The target is a DUF5615 domain-containing protein, and the binder was a 124-residue nanobody.

Target sequence: MSAPSSQPVELALDEMFSPKIAEVLRERGHTVVAVVERLDLRAMTDDDLYTWATAERHWLLTENAKDFRPIMLRALQSDSATAGLLFTSSRTFLRSRHNPAPLIEAVHAWLLKGPPAPPLTEDWLFRATD

Starting nanobody: QVQLQESGGGLVQTGGSLRLSCKASGRTSNIRQMAWSRQAPGKQREFVASIFLDDGATYYSGSVKGRFTVSRDNAKETVYLQMNDLKPEDSAVYYCAALEASEDGGDKTYTDYWGRGTQVTVSS

Folding the sequences together gives this model.
Amino acid sequence: MSAPSSQPVELALDEMFSPKIAEVLRERGHTVVAVVERLDLRAMTDDDLYTWATAERHWLLTENAKDFRPIMLRALQSDSATAGLLFTSSRTFLRSRHNPAPLIEAVHAWLLKGPPAPPLTEDWLFRATD
Amino acid sequence: QVQLQESGGGLVQTGGSLRLSCKASGRTSNIRQMAWSRQAPGKQREFVASIFLDDGATYYSGSVKGRFTVSRDNAKETVYLQMNDLKPEDSAVYYCAALEASEDGGDKTYTDYWGRGTQVTVSS
């Protein structure tokens, strides 16, 4: 199933991710921001960050499904606009803050494919080789 | 290191205005963004406003948008927060923050610095 073909997806990286990931992905032509690069985003609660991502039409990459999925579900239930959630875990990408290369390649591959088609609003990040 | 000093806090009546200042000192050449946050008693610290020092781009929380304006004077290494139409819920300690982006061997490190805060009290 192909991505929405002509619209580049924009991605925000939650606080647990190294800004190096965003830097490399921007060098490869993607629109990516890391929360740690911006004081306004670093200061936000999860609710405020989700609202920001929705308004800025970004998908949000996070390891924190427990906190973000309920926020997204409340937005869906109220027929409000939503941001997409891209989930991963530290078990999938060990020590990614110190060795971000595997995560960079996975996110790059995901951005090239694009997000799942509506009405799907979440996806899981896997290692790029599979 | 970077040191931040807020000033301009005080007591003001509902509907009034106040202007806060934050002066950065020390090794300030790599500061890319400055911001204001606030904390009321018994509440979590919350973001108020920020400004990028290179291009002047600004961001505001929803609770203050349209009433507060953040601005900068790069020559004085100072940012300001103009607060208009103040409400009792704006009462808080206001903190200045700065984000330093430093580079060592191609790797960027982002470090935040915080001031000691200045009290703003809005009487009803």

The target's site comprised helical residues Pro19, Lys20, Glu23, Val36, Glu37, Leu39, Asp40, Arg42 and Ala43, and loop residues Ser18, Arg38 and Arg97. Numbering is sequential along each chain, rather than by an antibody scheme. All structures and effects on binding were computed, not measured. Every mutation was in the nanobody, and each mutant was built on and compared with the current lead, initially the starting design.

## Mutant 1: L99R and Y110W

Together, L99R and Y110W in CDR3 had a strongly negative predicted effect. Leu99 had rested against target residues Glu37, Arg38, Leu39 and Arg42, and Tyr110 against Pro19 and Glu37. The mutant could not be placed reliably. Repulsion from the target's arginines was plausible, but neither mutation could be blamed individually.

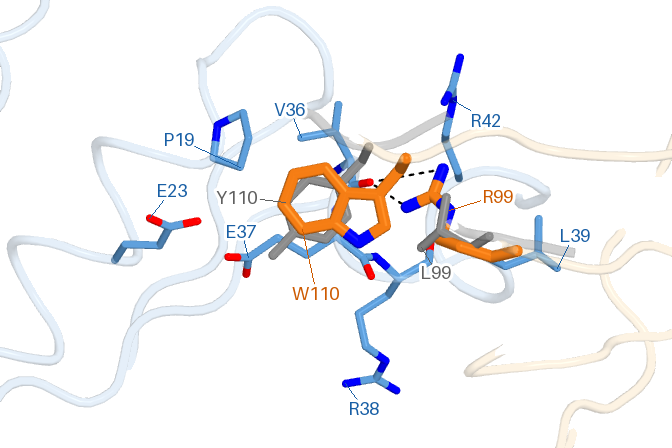
L99R and Y110W near target Pro19, Glu37, Leu39 and Arg42, with old side chains gray, new ones orange and target residues blue. Each close-up shows one of several predicted models, with close polar atoms joined by dashes; only those that persist from model to model count as bonds in the text.

## Mutant 2: Q33R

The predicted effect of Q33R in CDR1 was strongly negative. Gln33 had touched the target's Leu39 and hydrogen-bonded to its backbone and to Asp40. With arginine, the binding geometry became uncertain, perhaps because a long cation fitted poorly beside target Arg38.

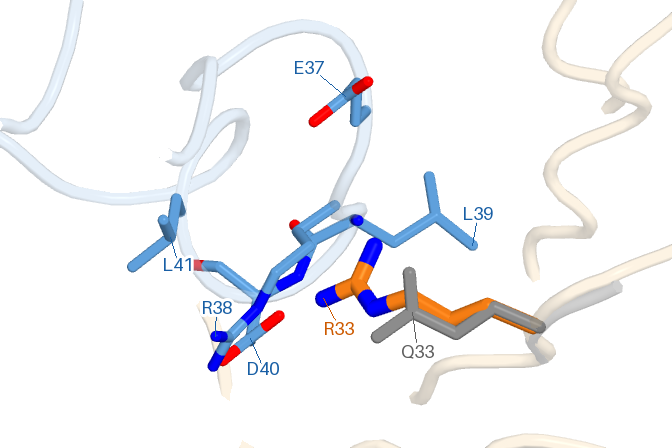
Q33R, overlaid on the lead's pose, near target Arg38, Leu39 and Asp40.

## Mutant 3: Y110N

Y110N had a large negative predicted effect. The tyrosine had covered target Pro19 and Glu37, whereas the mutant found no dependable orientation. A small amide probably could not replace the ring's broad contact surface.

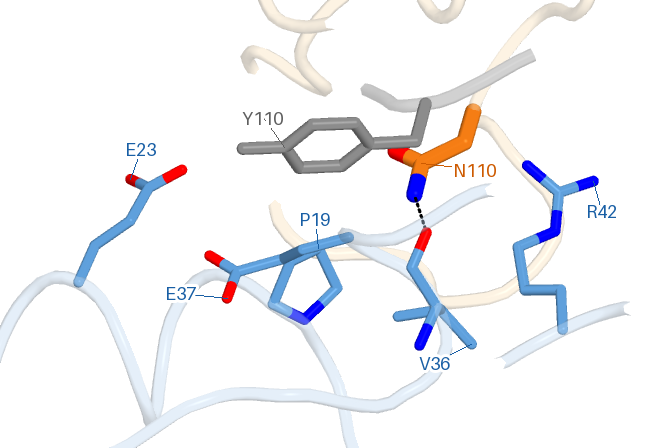
Y110N near target Pro19 and Glu37.

## Mutant 4: L99W

For L99W, the prediction was sharply negative. The complex became poorly defined, suggesting that an indole was too bulky for the space leucine had occupied among target Glu37, Leu39 and Arg42.

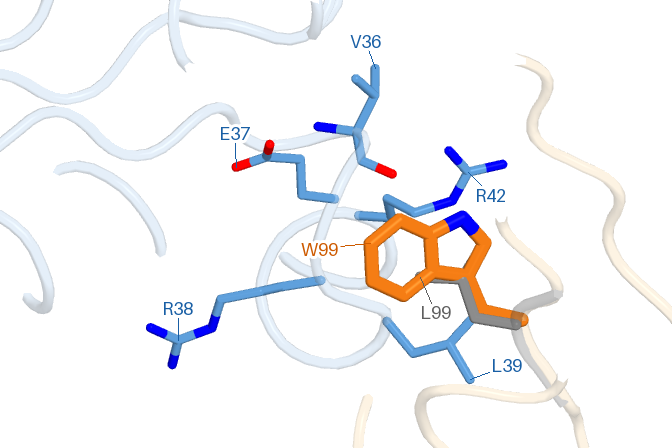
L99W, superimposed on the lead's pose, near target Glu37, Leu39 and Arg42.

## Mutant 5: Q33D

Q33D gave a negative predicted effect, and no trustworthy complex emerged. Aspartate is shorter than glutamine and lacks its donor group, so it may have lost the hydrogen bonds to target Leu39 and Asp40 while repelling the latter.

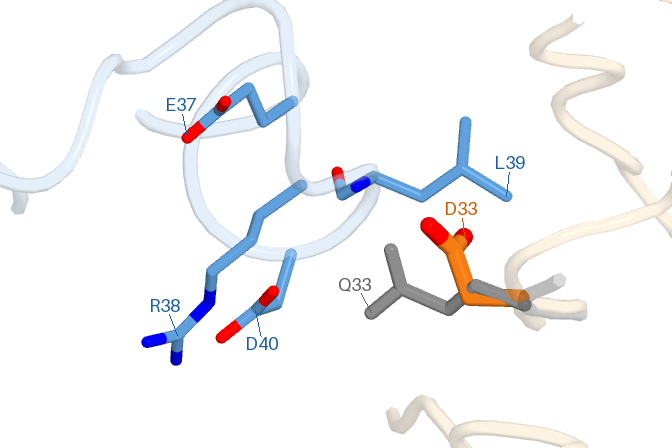
Q33D, overlaid on the lead's pose, near target Leu39 and Asp40.

## Mutant 6: Q33Y

With Q33Y, the predicted effect was heavily negative, and the nanobody's placement was unresolved. The large ring presumably could not reproduce glutamine's close approach to the backbone of target Leu39.

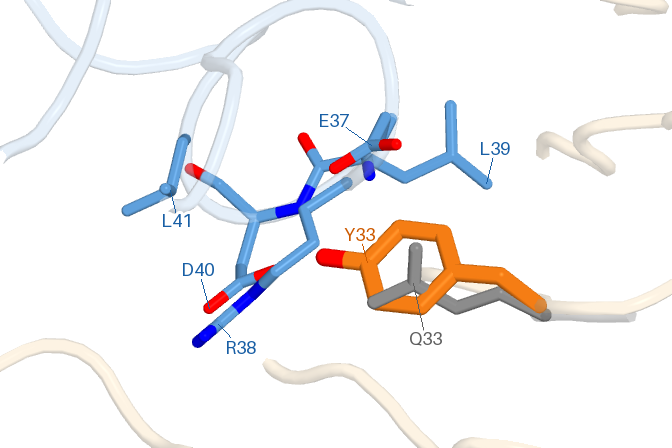
Q33Y, superimposed on the lead's pose, near target Arg38, Leu39 and Asp40.

## Mutant 7: Q33H

Q33H had a positive predicted effect and became the current lead. Histidine kept the contact and backbone hydrogen bond with target Leu39, lost the bond to Asp40, and gained contact with Arg38. Its compact, largely neutral ring apparently preserved glutamine's role while adding packing. The gain came although the nanobody's Glu103 now approached the like-charged target Glu23.

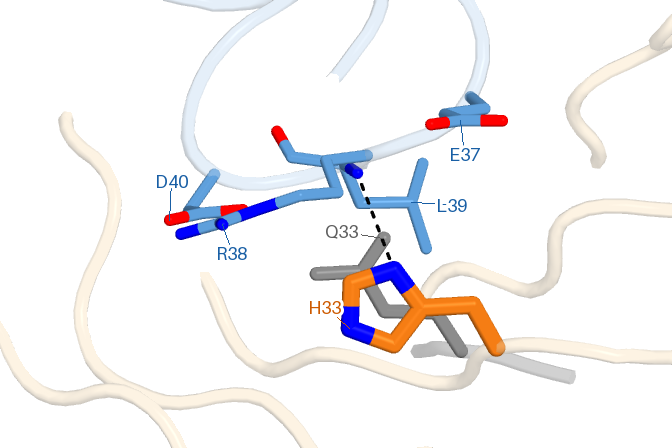
Q33H near target Arg38, Leu39 and Asp40.

## Mutant 8: Y59Q and Y110R

Combining Y59Q in CDR2 with Y110R produced a strongly negative predicted effect. Tyr59 had lain against target Arg38 and Asp40. Replacing it and Tyr110 with flexible polar chains left no credible binding mode, possibly through lost aromatic packing at either position.

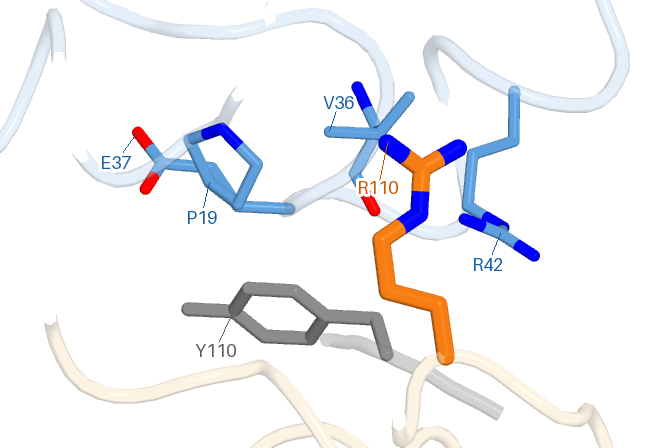
Y110R, overlaid on the lead's pose, near target Pro19, Glu37 and Arg42.

## Mutant 9: S50E and L99F

The predicted effect of S50E in CDR2 with L99F was very negative, and the docking was uncertain. Ser50 had only grazed target Asp40, which glutamate might repel. Phenylalanine might also have crowded Leu99's target neighbors, Glu37, Leu39 and Arg42. These explanations could not be separated.

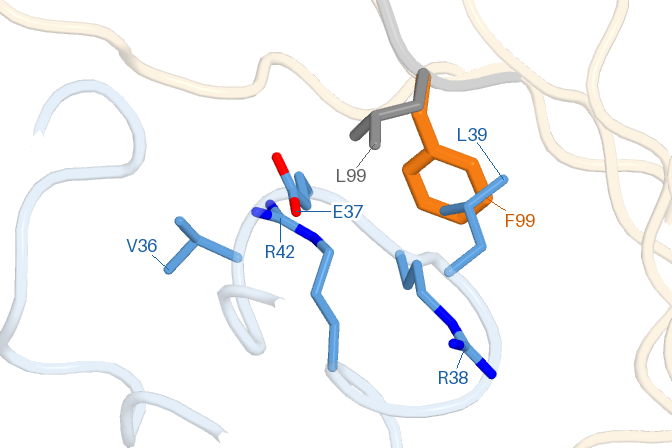
L99F, superimposed on the lead's pose, near target Glu37, Leu39 and Arg42.

## Mutant 10: H33Q and F52L

H33Q with F52L in CDR2 gave a positive predicted effect, and the pair was carried forward. Like histidine, the restored glutamine contacted target Arg38 and Leu39, but it hydrogen-bonded to the backbone of Glu37 as well as Leu39. Phe52 had touched target Arg38, while Leu52 made no persistent contact. The nanobody's framework Phe47 gained packing with target Leu39, and its Ala97 lost it.

This mutant differed from the starting design only by F52L, so that mutation accounted for the gain over the start. The smaller side chain may have let Gln33 settle differently.

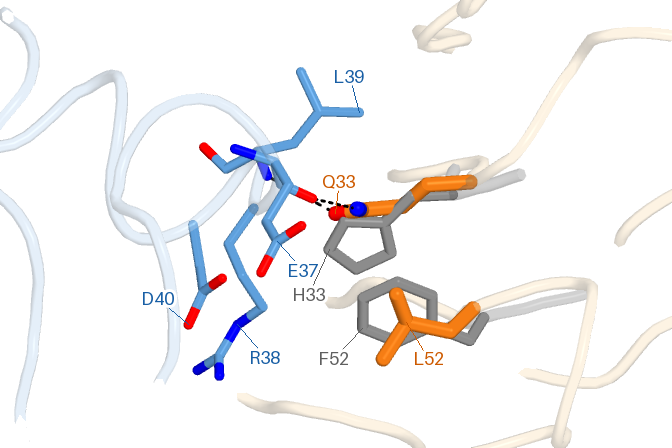
H33Q and F52L near target Glu37, Arg38 and Leu39.

## Mutant 11: A97W and D107N

A large negative effect was predicted for A97W with D107N, both in CDR3. Ala97 had lightly brushed target Leu39, and Asp107 had formed a salt bridge with target Arg97. No reliable arrangement remained, which could reflect added bulk, the lost charge pair, or both.

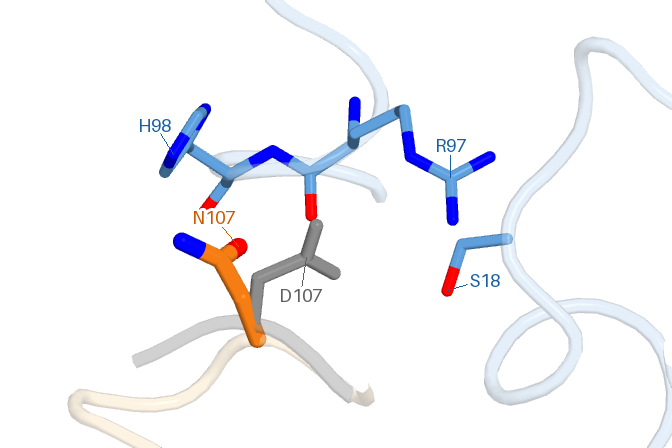
D107N, overlaid on the lead's pose, near target Ser18 and Arg97.

## Mutant 12: Q33E

The predicted effect of Q33E was severely negative, and the interface became ambiguous. Glutamate matches glutamine in shape but cannot normally donate hydrogen bonds. It probably forfeited the backbone bonds to target Glu37 and Leu39 while bringing negative charge near Asp40.

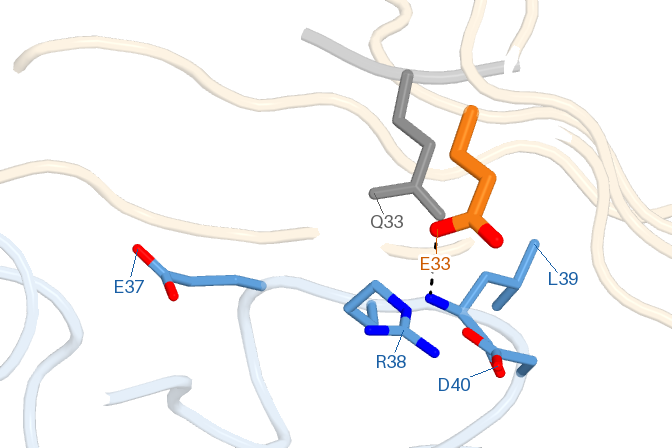
Q33E near target Glu37, Leu39 and Asp40.

## Mutant 13: L99D

For L99D, the predicted effect was positive, making this the current lead. Leucine's packing against target Glu37, Leu39 and Arg42 gave way to a salt bridge with Arg42. The nanobody's Arg32 also gained a hydrogen bond to the backbone of target Glu37. This position apparently suited a small anion better than hydrophobic bulk, consistent with the earlier arginine and aromatic mutants.

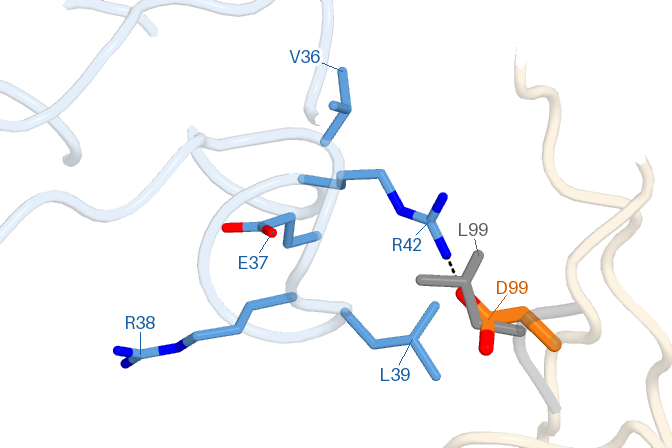
L99D near target Glu37, Leu39 and Arg42.

## Mutant 14: A98L and Y110D

Pairing A98L with Y110D in CDR3 had a strongly negative predicted effect and left the pose in doubt. Ala98 had made no lasting target contact, whereas Tyr110 had spanned target Pro19, Val36 and Glu37. Exchanging that ring for an acid near Glu37 was a likely cause, although leucine might also have disturbed the loop.

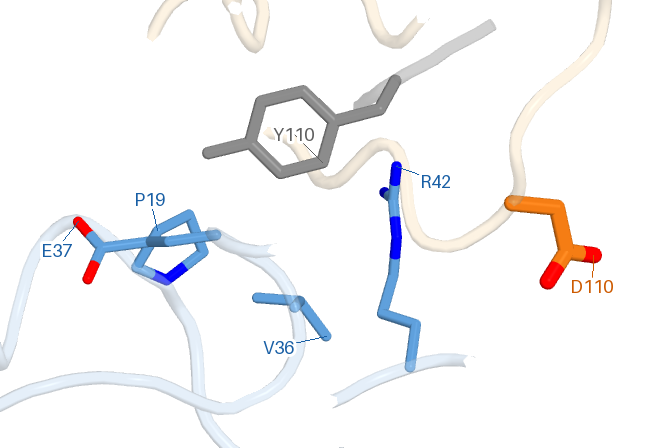
Y110D, superimposed on the lead's pose, near target Pro19, Val36 and Glu37.

## Mutant 15: T109V and D112E

T109V and D112E in CDR3 yielded a positive predicted effect and were retained. Neither threonine nor valine at 109 consistently touched the target. Glu112 kept aspartate's salt bridge with target Arg42 and added contact with Leu39, which the nanobody's Asp99 now also touched. Glutamate's extra methylene may have helped, but its contribution was not isolated.

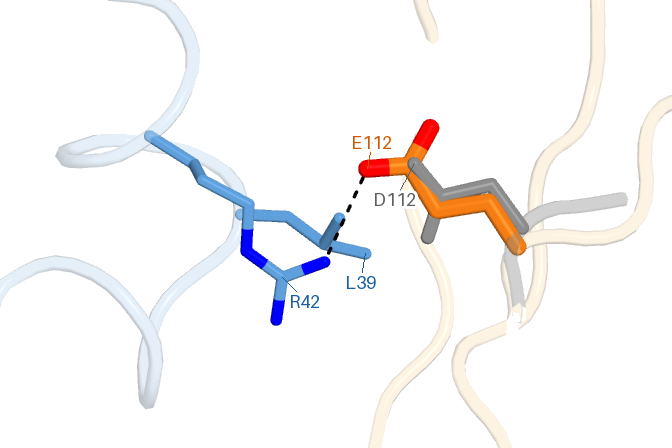
D112E near target Leu39 and Arg42.

## What the predictions favor

Mutant 15 was the best design overall. It carried F52L, L99D, T109V and D112E, had a confidently modelled interface, and was predicted to bind far better than the start.

Final sequence: QVQLQESGGGLVQTGGSLRLSCKASGRTSNIRQMAWSRQAPGKQREFVASILLDDGATYYSGSVKGRFTVSRDNAKETVYLQMNDLKPEDSAVYYCAADEASEDGGDKVYTEYWGRGTQVTVSS

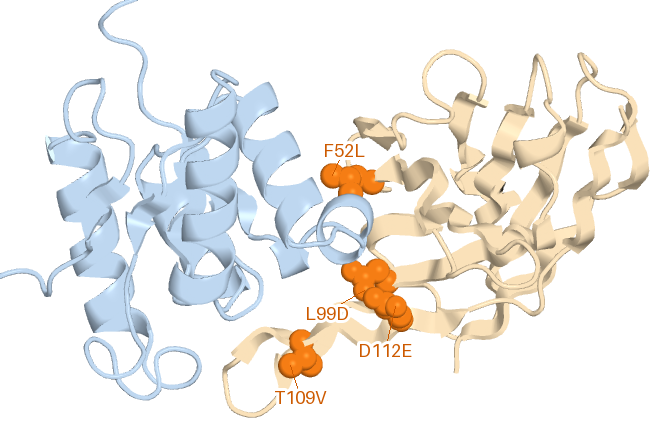
The final complex, with the target pale blue, the nanobody pale orange and side chains that differ from the start as orange spheres.

The predictions favored surrounding target Leu39, here with nanobody Gln33, Ala35, Phe47, Asp99 and Glu112. Nanobody position 33 called for a medium-sized, neutral side chain able to hydrogen-bond to the target backbone. Acids at 99 and 112 complemented target Arg42, and leucine was preferred to phenylalanine at 52.

Nanobody Tyr110 covered target Pro19, Val36, Glu37 and Arg42, while Tyr59 lay against Arg38 and Asp40. The nanobody's Asp107 and Lys108 formed salt bridges with target Arg97 and Glu23, respectively.

The predictions argued against charge or a large ring at nanobody position 33, bulk at 99, and replacing Tyr110. Positive charge at 99, acid at 50, bulk at 97 or 98, and loss of Tyr59 or Asp107 were also suspect, although each was tested only alongside another mutation.